User: What surface does this minibinder cover on its target, a chorismate mutase from a Gemmatimonadota bacterium?

Target: MVGRMSADPLPDSTAGAQERLEELRERIIAVDDEIIQLIGERQDLVLEIGRIKESLGLPILDPTREARVVRRVAERSRALGVDEELTRDVIWRIISSARQTQSQRSSSEPPPKPTEPSPEP

Starting binder: HKSEAERLYEKMSRRVLREIEELLRQGKYEEAERLAKKGYKRLVEMWRLIKNGDEEKAIALYEAF

Here is the predicted structure of the unmutated complex.
């Protein structure tokens, strides 16, 4: 009995399941790369905001805005069916890291130079 | 070099952040925002005193907090 009527996977089904598993793991790696890229883009925006705050004589820390960001993330997570507790903890960690980077970069070292494009042959 | 007022500003900042973080972890978003607004008002006032060189007033503000 090789058909789909049996309750358990057949040997060919097992090999297909293993192949599917590997494919999904590779897709998760690609998703992780996208998450990292978006965190980096967010950090760039926060650093630009920090430069503007400095020019206006405002402190880097704005806890009211940070709380509002977390609330918005929680609301979006509920609307999209994503784990709210996870996403609010993650965004808080991202916010906290970016805040510390703003403070530390202004006092400890100049921004790194942009990487030059590779020369073309 | 950080002055005493700058160190106290950072201490107040950490206290405010810790308190709102706790409320946020509990899903108490409106309470966290209310606390954050109160803390932020104090932090901005202290920050501006420090920027203007009014260290003694900044320290007094912290001590009244």
């Amino acid at each position: 009995m090789v058909g789909r009527m049996s309750a358990d996977p057949l040997p060919d089904s097992t090999a297909g399941a293993q192949e599917r598993l590997e494919e999904l793991r590779e897709r998760i790696i690609a998703v992780d790369d996208e998450i990292i890229q978006l965190i980096g883009e967010r950090q760039d925006l926060v650093l630009e905001i920090g430069r503007i705050k400095e020019s206006l004589g405002l402190p880097i820390l704005d806890p009211t805005r940070e709380a509002r960001v977390v609330r918005r993330v929680a609301e979006r997570s509920r609307a999209l069916g994503v784990d709210e507790e996870l996403t609010r903890d993650v965004i808080w960690r991202i916010i906290s890291s970016a805040r510390q980077t703003q403070s530390q970069r202004s006092s400890s070292e100049p921004p790194p130079k942009p990487t030059e494009p590779s020369p073309e042959p | 070099h950080k002055s005493e007022a700058e160190r106290l500003y950072e201490k107040m900042s950490r206290r405010v952040l810790r308190e709102i973080e706790e409320l946020l972890r509990q899903g108490k978003y409106e309470e966290a925002e209310r606390l954050a607004k109160k803390g932020y008002k104090r932090l901005v006032e202290m920050w501006r005193l420090i920027k203007n060189g009014d260290e003694e007033k900044a320290i007094a503000l912290y001590e009244a907090f």

Advisor: It covers the target's loop from Gly57 to Asp62, the following helix with Pro63, Thr64, Arg68 and Arg71, and a helical stretch bearing Glu84, Arg88, Trp92 and Arg99. The binder's first helix lies against Trp92, while its second runs from Arg88 to the loop. All structures and binding effects here are inferred by computation, not observed. Each mutant is built on and compared with the reference, the best design so far.

User: What do S3T, W47F and G53R do to the binder?

Advisor: They are predicted to be beneficial, and this mutant becomes the reference. Binder Phe47 gives up tryptophan's hydrogen bond to the target's Gly57 backbone but still rests against Leu58 and Pro59, suggesting that a smaller ring suffices. Binder Leu43 gains contact with target Pro63. Positions 3 and 53 make no lasting contact, though no substitution can be credited alone.

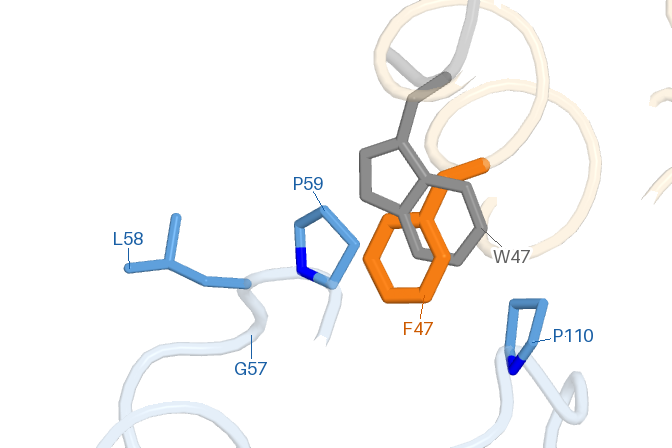
W47F beside target Gly57, Leu58 and Pro59, with the old side chain gray, the new one orange and target residues blue. Each close-up shows one of several predicted models, with close polar atoms joined by dashes; the text follows the consensus of the predictions, so the two can differ.

User: What about E10D, R25K, E30D and K37S?

Advisor: They give a predicted gain and are carried forward. Binder Lys37 lies against target Thr64, near the likewise positive Arg68. Serine makes a backbone hydrogen bond with Thr64 and may relieve that repulsion. Binder Lys25 and Asp30 preserve the links to target Arg88 and Arg71 respectively, while binder Leu43 loosens its contacts and position 10 stays off the interface.

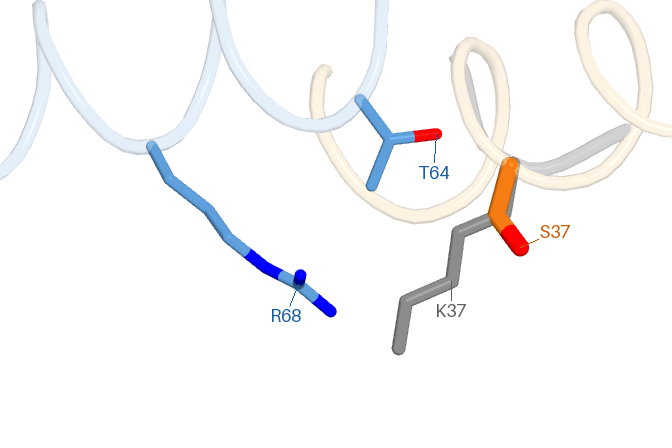
K37S with target Thr64 and Arg68.

User: And I20F, Y29F, D30N and Y40K?

Advisor: A large predicted loss, with no reliable placement of the binder. In the reference, binder Tyr29 hydrogen-bonds to target Glu84 and Arg88, and binder Asp30 pairs with target Arg71. Removing both hydroxyl and charge may undo that polar patch, though the other substitutions could also matter.

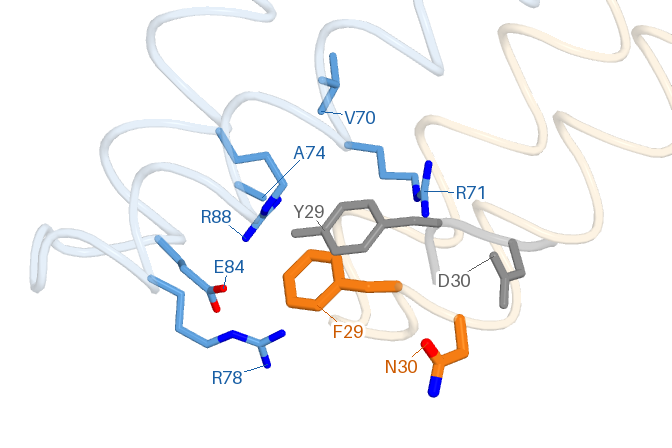
Y29F and D30N with target Arg71, Glu84 and Arg88.

User: How do R14A, Q26A and A64Q fare?

Advisor: They are predicted to be neutral, so the reference stands. Binder Gln26 only grazes target Arg88, and positions 14 and 64 have no steady partner, so there seems little to lose.

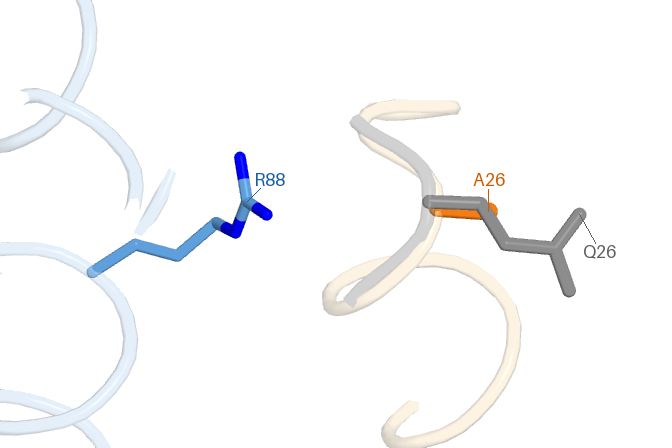
Q26A with target Arg88.

User: What follows from L17V, E21Q, D30M and S37V?

Advisor: They are predicted to weaken binding and are dropped. Binder Met30 touches target Arg71 but cannot form aspartate's salt bridge, a plausible cost. Binder Gln21 keeps the hydrogen bond to target Trp92, and the valines add contact with target Trp92 and Thr64, apparently without compensating.

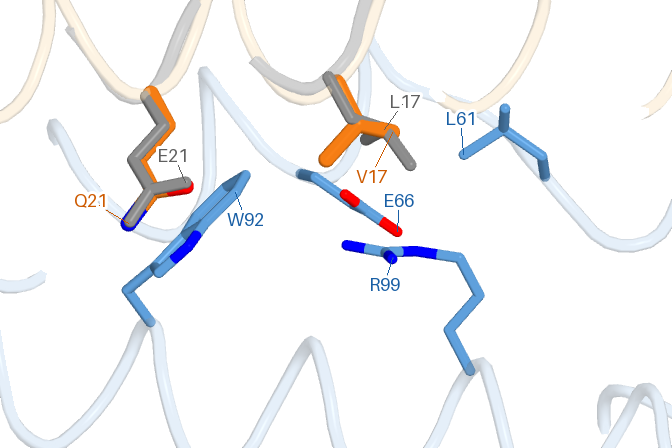
L17V and E21Q with target Leu61, Trp92 and Arg99.

User: What about G27E, A32V, A36Q and Y40W?

Advisor: This mutant is predicted to be strongly deleterious, and no dependable complex emerges. In the reference, binder Ala36 and Tyr40 both sit against target Pro63. Every substitution adds bulk, so crowding is a reasonable guess.

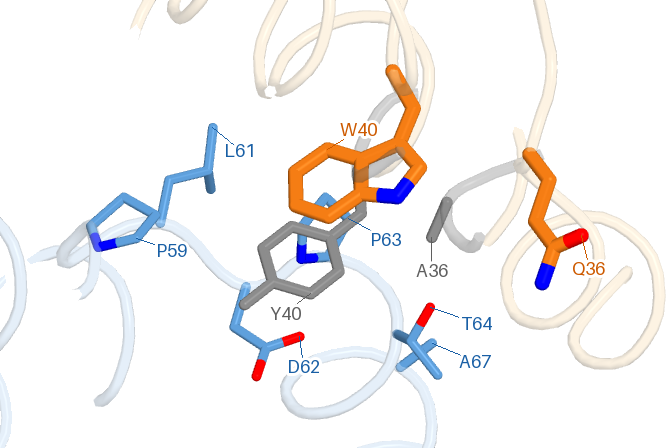
Y40W and A36Q with target Asp62, Pro63 and Thr64.

User: And L24M, K25R, D30S and Y40D?

Advisor: A predicted loss, leaving the reference unchanged. Binder Asp40 gains a hydrogen bond to target Thr64 but puts negative charge beside Asp62, where the tyrosine fits without repulsion. Binder Ser30 loses the salt bridge to target Arg71, and binder Ile20 separates from target Pro63 and Trp92. Positions 24 and 25 keep most of their contacts.

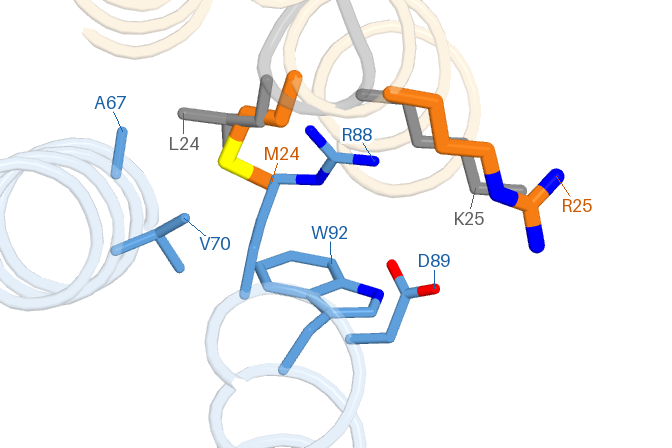
L24M and K25R with target Val70, Arg88 and Trp92.

User: What do L17M, I20Y, E21R and L43H do?

Advisor: They are predicted to weaken binding greatly, and the binder's position becomes uncertain. Tyrosine may be too large for the place binder Ile20 occupies by target Pro63 and Trp92, and Arg21 brings positive charge to an arginine-rich target surface.

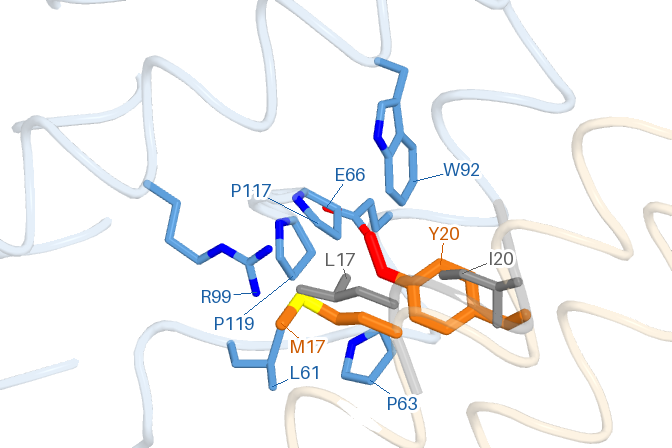
L17M and I20Y with target Leu61, Pro63, Trp92 and Arg99.

User: How about K11R, R14A, I20L and L49A?

Advisor: They are predicted to strengthen binding, making this mutant the reference. Binder Leu20 touches target Pro63 and Trp92 just as isoleucine does, and the other positions lie off the interface. Leucine and alanine generally suit helices, but the contacts do not explain the gain.

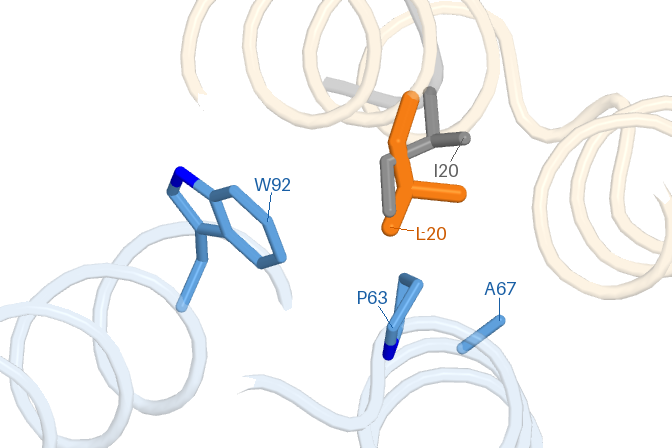
I20L with target Pro63, Ala67 and Trp92.

User: What happens with L17A, G27A, A36G and F47W?

Advisor: A large predicted loss. Shortening binder Leu17 gives up its packing with target Leu61 and Arg99, and binder Gly36 lacks the methyl group that meets target Pro63. That lost nonpolar contact is a likely cause, since binder Trp47 still covers target Leu58 and Pro59.

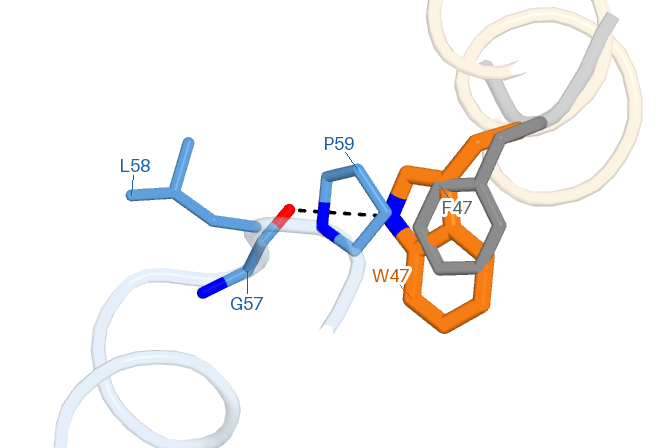
F47W with target Gly57, Leu58 and Pro59.

User: And Y9L, S13D, K25E and Y29F?

Advisor: They are predicted to be strongly deleterious, with no trustworthy bound arrangement. Binder Phe29 lacks the hydroxyl suited to target Glu84 and Arg88, while binder Asp13 would put a charge near the target's nonpolar Leu61. Either could contribute.

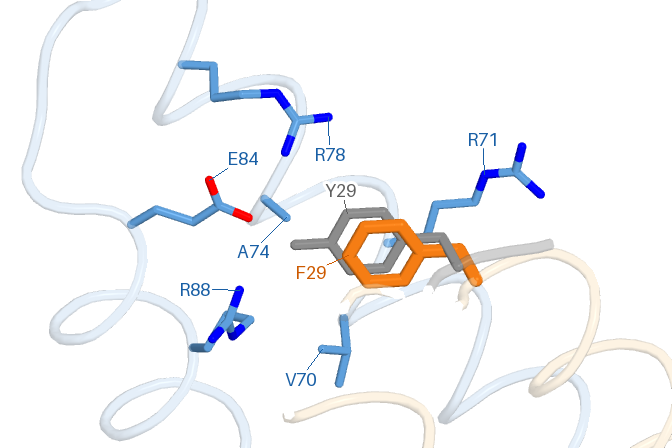
Y29F with target Arg71, Ala74, Glu84 and Arg88.

User: What of K25R, Y29N, A36E and R48L?

Advisor: The predicted loss is large, and the complex is too uncertain to read. Asparagine probably cannot span binder Tyr29's site from target Arg71 to Glu84, and glutamate may not fit where binder Ala36 meets target Pro63.

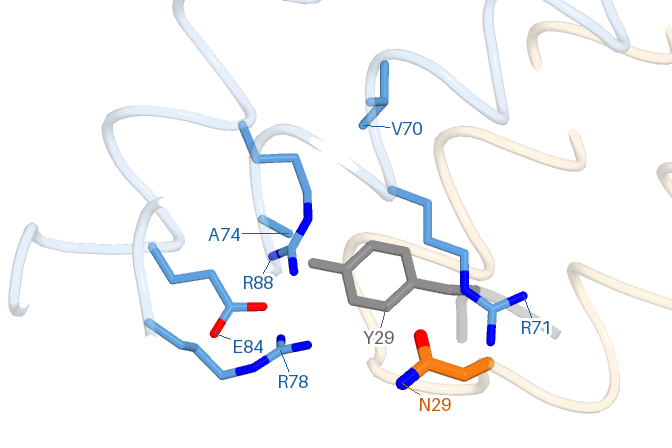
Y29N with target Arg71, Ala74, Glu84 and Arg88.

User: How do L24Y, Q26A, Y29P and D30E fare?

Advisor: They are predicted to weaken binding sharply. Binder Pro29 merely brushes target Arg88, losing tyrosine's packing and hydrogen bonds. Binder Glu30 keeps its charge but no longer pairs with target Arg71. Binder Tyr24 still meets target Val70 and Trp92, yet the backbone bonds from positions 24 and 25 to target Arg88 vanish, suggesting that this whole corner shifts.

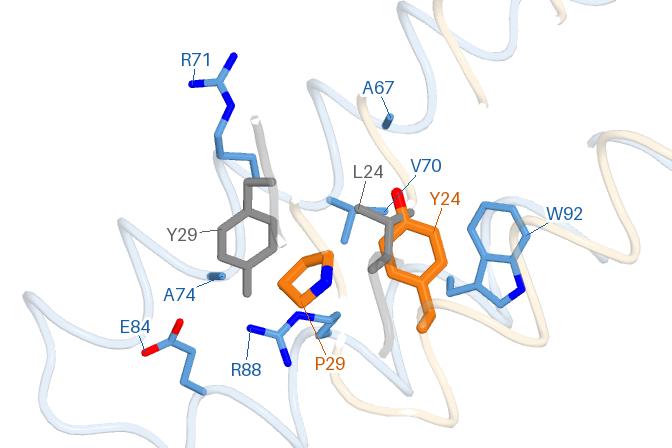
L24Y and Y29P with target Val70, Arg71, Arg88 and Trp92.

User: What about S13K, E21K and L43F?

Advisor: A large predicted loss, despite added contact. Binder Lys13 and Phe43 now press against target Leu61, and binder Lys21 still touches target Trp92, though binder Val16 leaves target Pro63. The contacts give no clear cause, but extra positive charge facing the target's arginines is a possibility.

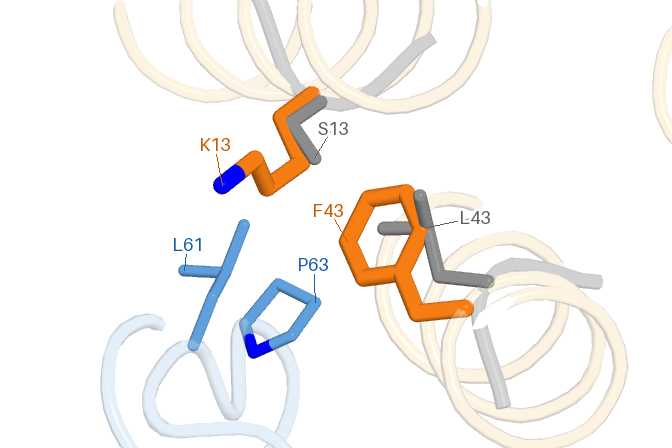
L43F and S13K with target Leu61 and Pro63.

User: And Y9F, S13A, L24F and E56A?

Advisor: This mutant is predicted to be strongly deleterious. Binder Phe24 reaches target Ala67 as well as Val70 and Trp92. However, binder Leu20 loses target Trp92, and binder Lys25 and Tyr29 lose their hydrogen bonds to target Arg88. The ring may wedge its neighbors away, as the other substituted positions make little or no contact.

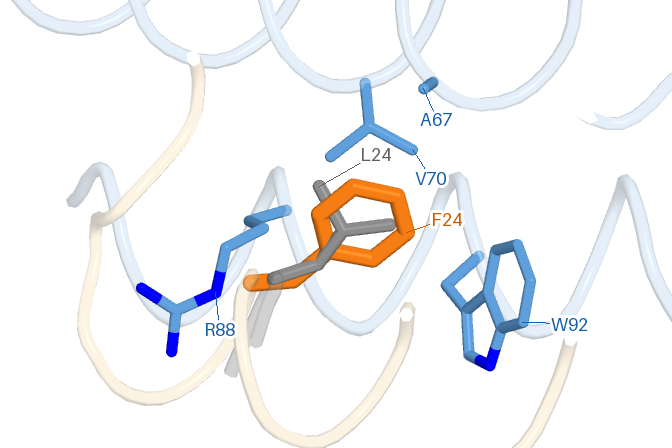
L24F with target Ala67, Val70, Arg88 and Trp92.

User: What do L24E, Y29H and L43Q do?

Advisor: They bring a large predicted loss, with no credible placement on the target. Replacing binder Leu24 with glutamate would bury a charge against target Val70 and Trp92, and histidine may be too short to reproduce binder Tyr29's hydrogen bonds.

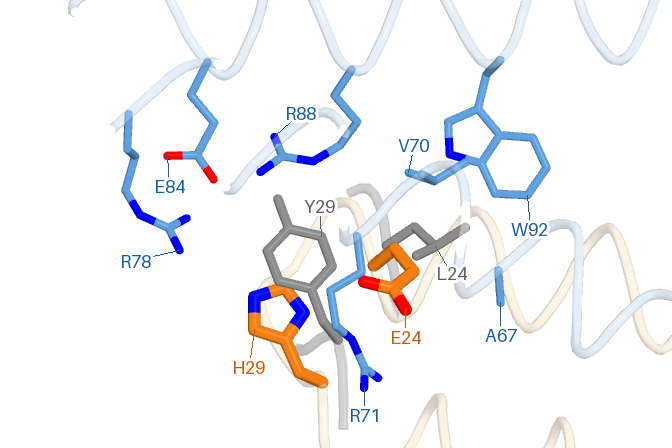
Y29H and L24E with target Val70, Glu84, Arg88 and Trp92.

User: How about E21Q, D30E, E33F and Y40V?

Advisor: They are predicted to weaken binding greatly, leaving the new contacts unresolved. In the reference, binder Glu33 lies along target Arg68 and forms a salt bridge with Arg71, which phenylalanine cannot do. Valine would also cover less of target Asp62 and Pro63 than binder Tyr40 does.

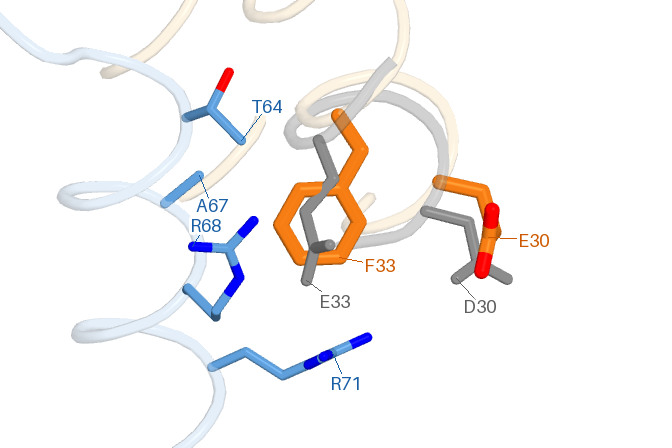
E33F and D30E with target Arg68 and Arg71.

User: What happens with Y9F, L17E, L24V and Y29F?

Advisor: They are predicted to be strongly deleterious. Binder Phe29 stays in tyrosine's site but loses the hydrogen bonds to target Glu84 and Arg88, which points to the hydroxyl without isolating it. Binder Glu17 gains a salt bridge with target Arg99 but also approaches the negative Glu66. Binder Val24 keeps leucine's partners, while binder Ser37 loses its bond to target Thr64.

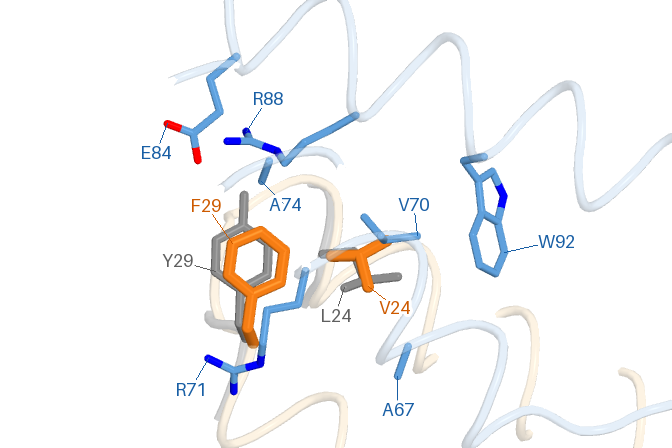
Y29F and L24V with target Val70, Glu84, Arg88 and Trp92.

User: And Y29W, F47L, R48E and K51H?

Advisor: A large predicted loss, so the reference stays. Binder Trp29 lies against target Val70, Arg71, Ala74 and Arg88 but makes none of tyrosine's hydrogen bonds, suggesting that aromatic bulk is not enough. Binder Leu47 keeps target Pro59 but loses Leu58, which may add to the cost.

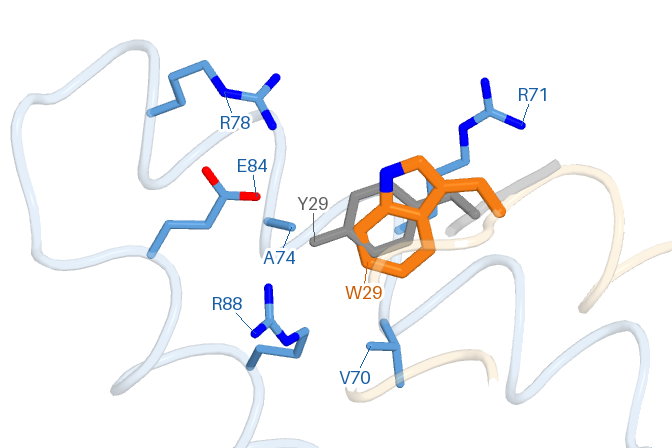
Y29W with target Val70, Arg71, Glu84 and Arg88.

User: Which design is best overall?

Advisor: The mutant combining S3T, W47F and G53R with E10D, R25K, E30D and K37S, then K11R, R14A, I20L and L49A. It shows a large predicted gain over the start, with a confidently modelled interface.

Final binder: HKTEAERLYDRMSARVLRELEELLKQGKYDEAERLASKGYKRLVEMFRAIKNRDEEKAIALYEAF

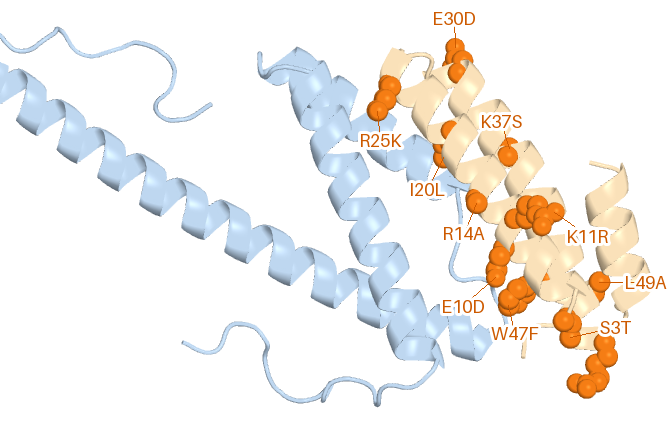
The final complex, with the target pale blue, the binder pale orange and side chains that differ from the start as orange spheres.

User: What does this target want from a binder?

Advisor: The substitutions come in groups, so preferences at single positions are inferences. The predictions favor tyrosine at binder position 29, with its ring against target Arg71 and Ala74 and its hydrogen bonds to Glu84 and Arg88. Every mutant replacing it shows a large predicted loss. Nearby, they favor the binder's acidic Asp30 and Glu33 facing target Arg71.

On the binder's first helix, they favor leucines at 17, 20 and 24, covering target Leu61, Pro63, Val70 and Trp92, with Glu21 also against that tryptophan. On the second, they favor small residues at 36 and 37 by target Pro63 and Thr64, tyrosine at 40 over Asp62 and Pro63, and phenylalanine at 47 over Leu58 and Pro59.

They disfavor aromatic rings at binder positions 20 and 24, glycine or long side chains at 36, acids beside target Asp62 or Glu66, and positive charge at binder position 21. Added contact does not by itself bring a predicted gain, particularly when the hydrogen bonds around target Arg88 are lost.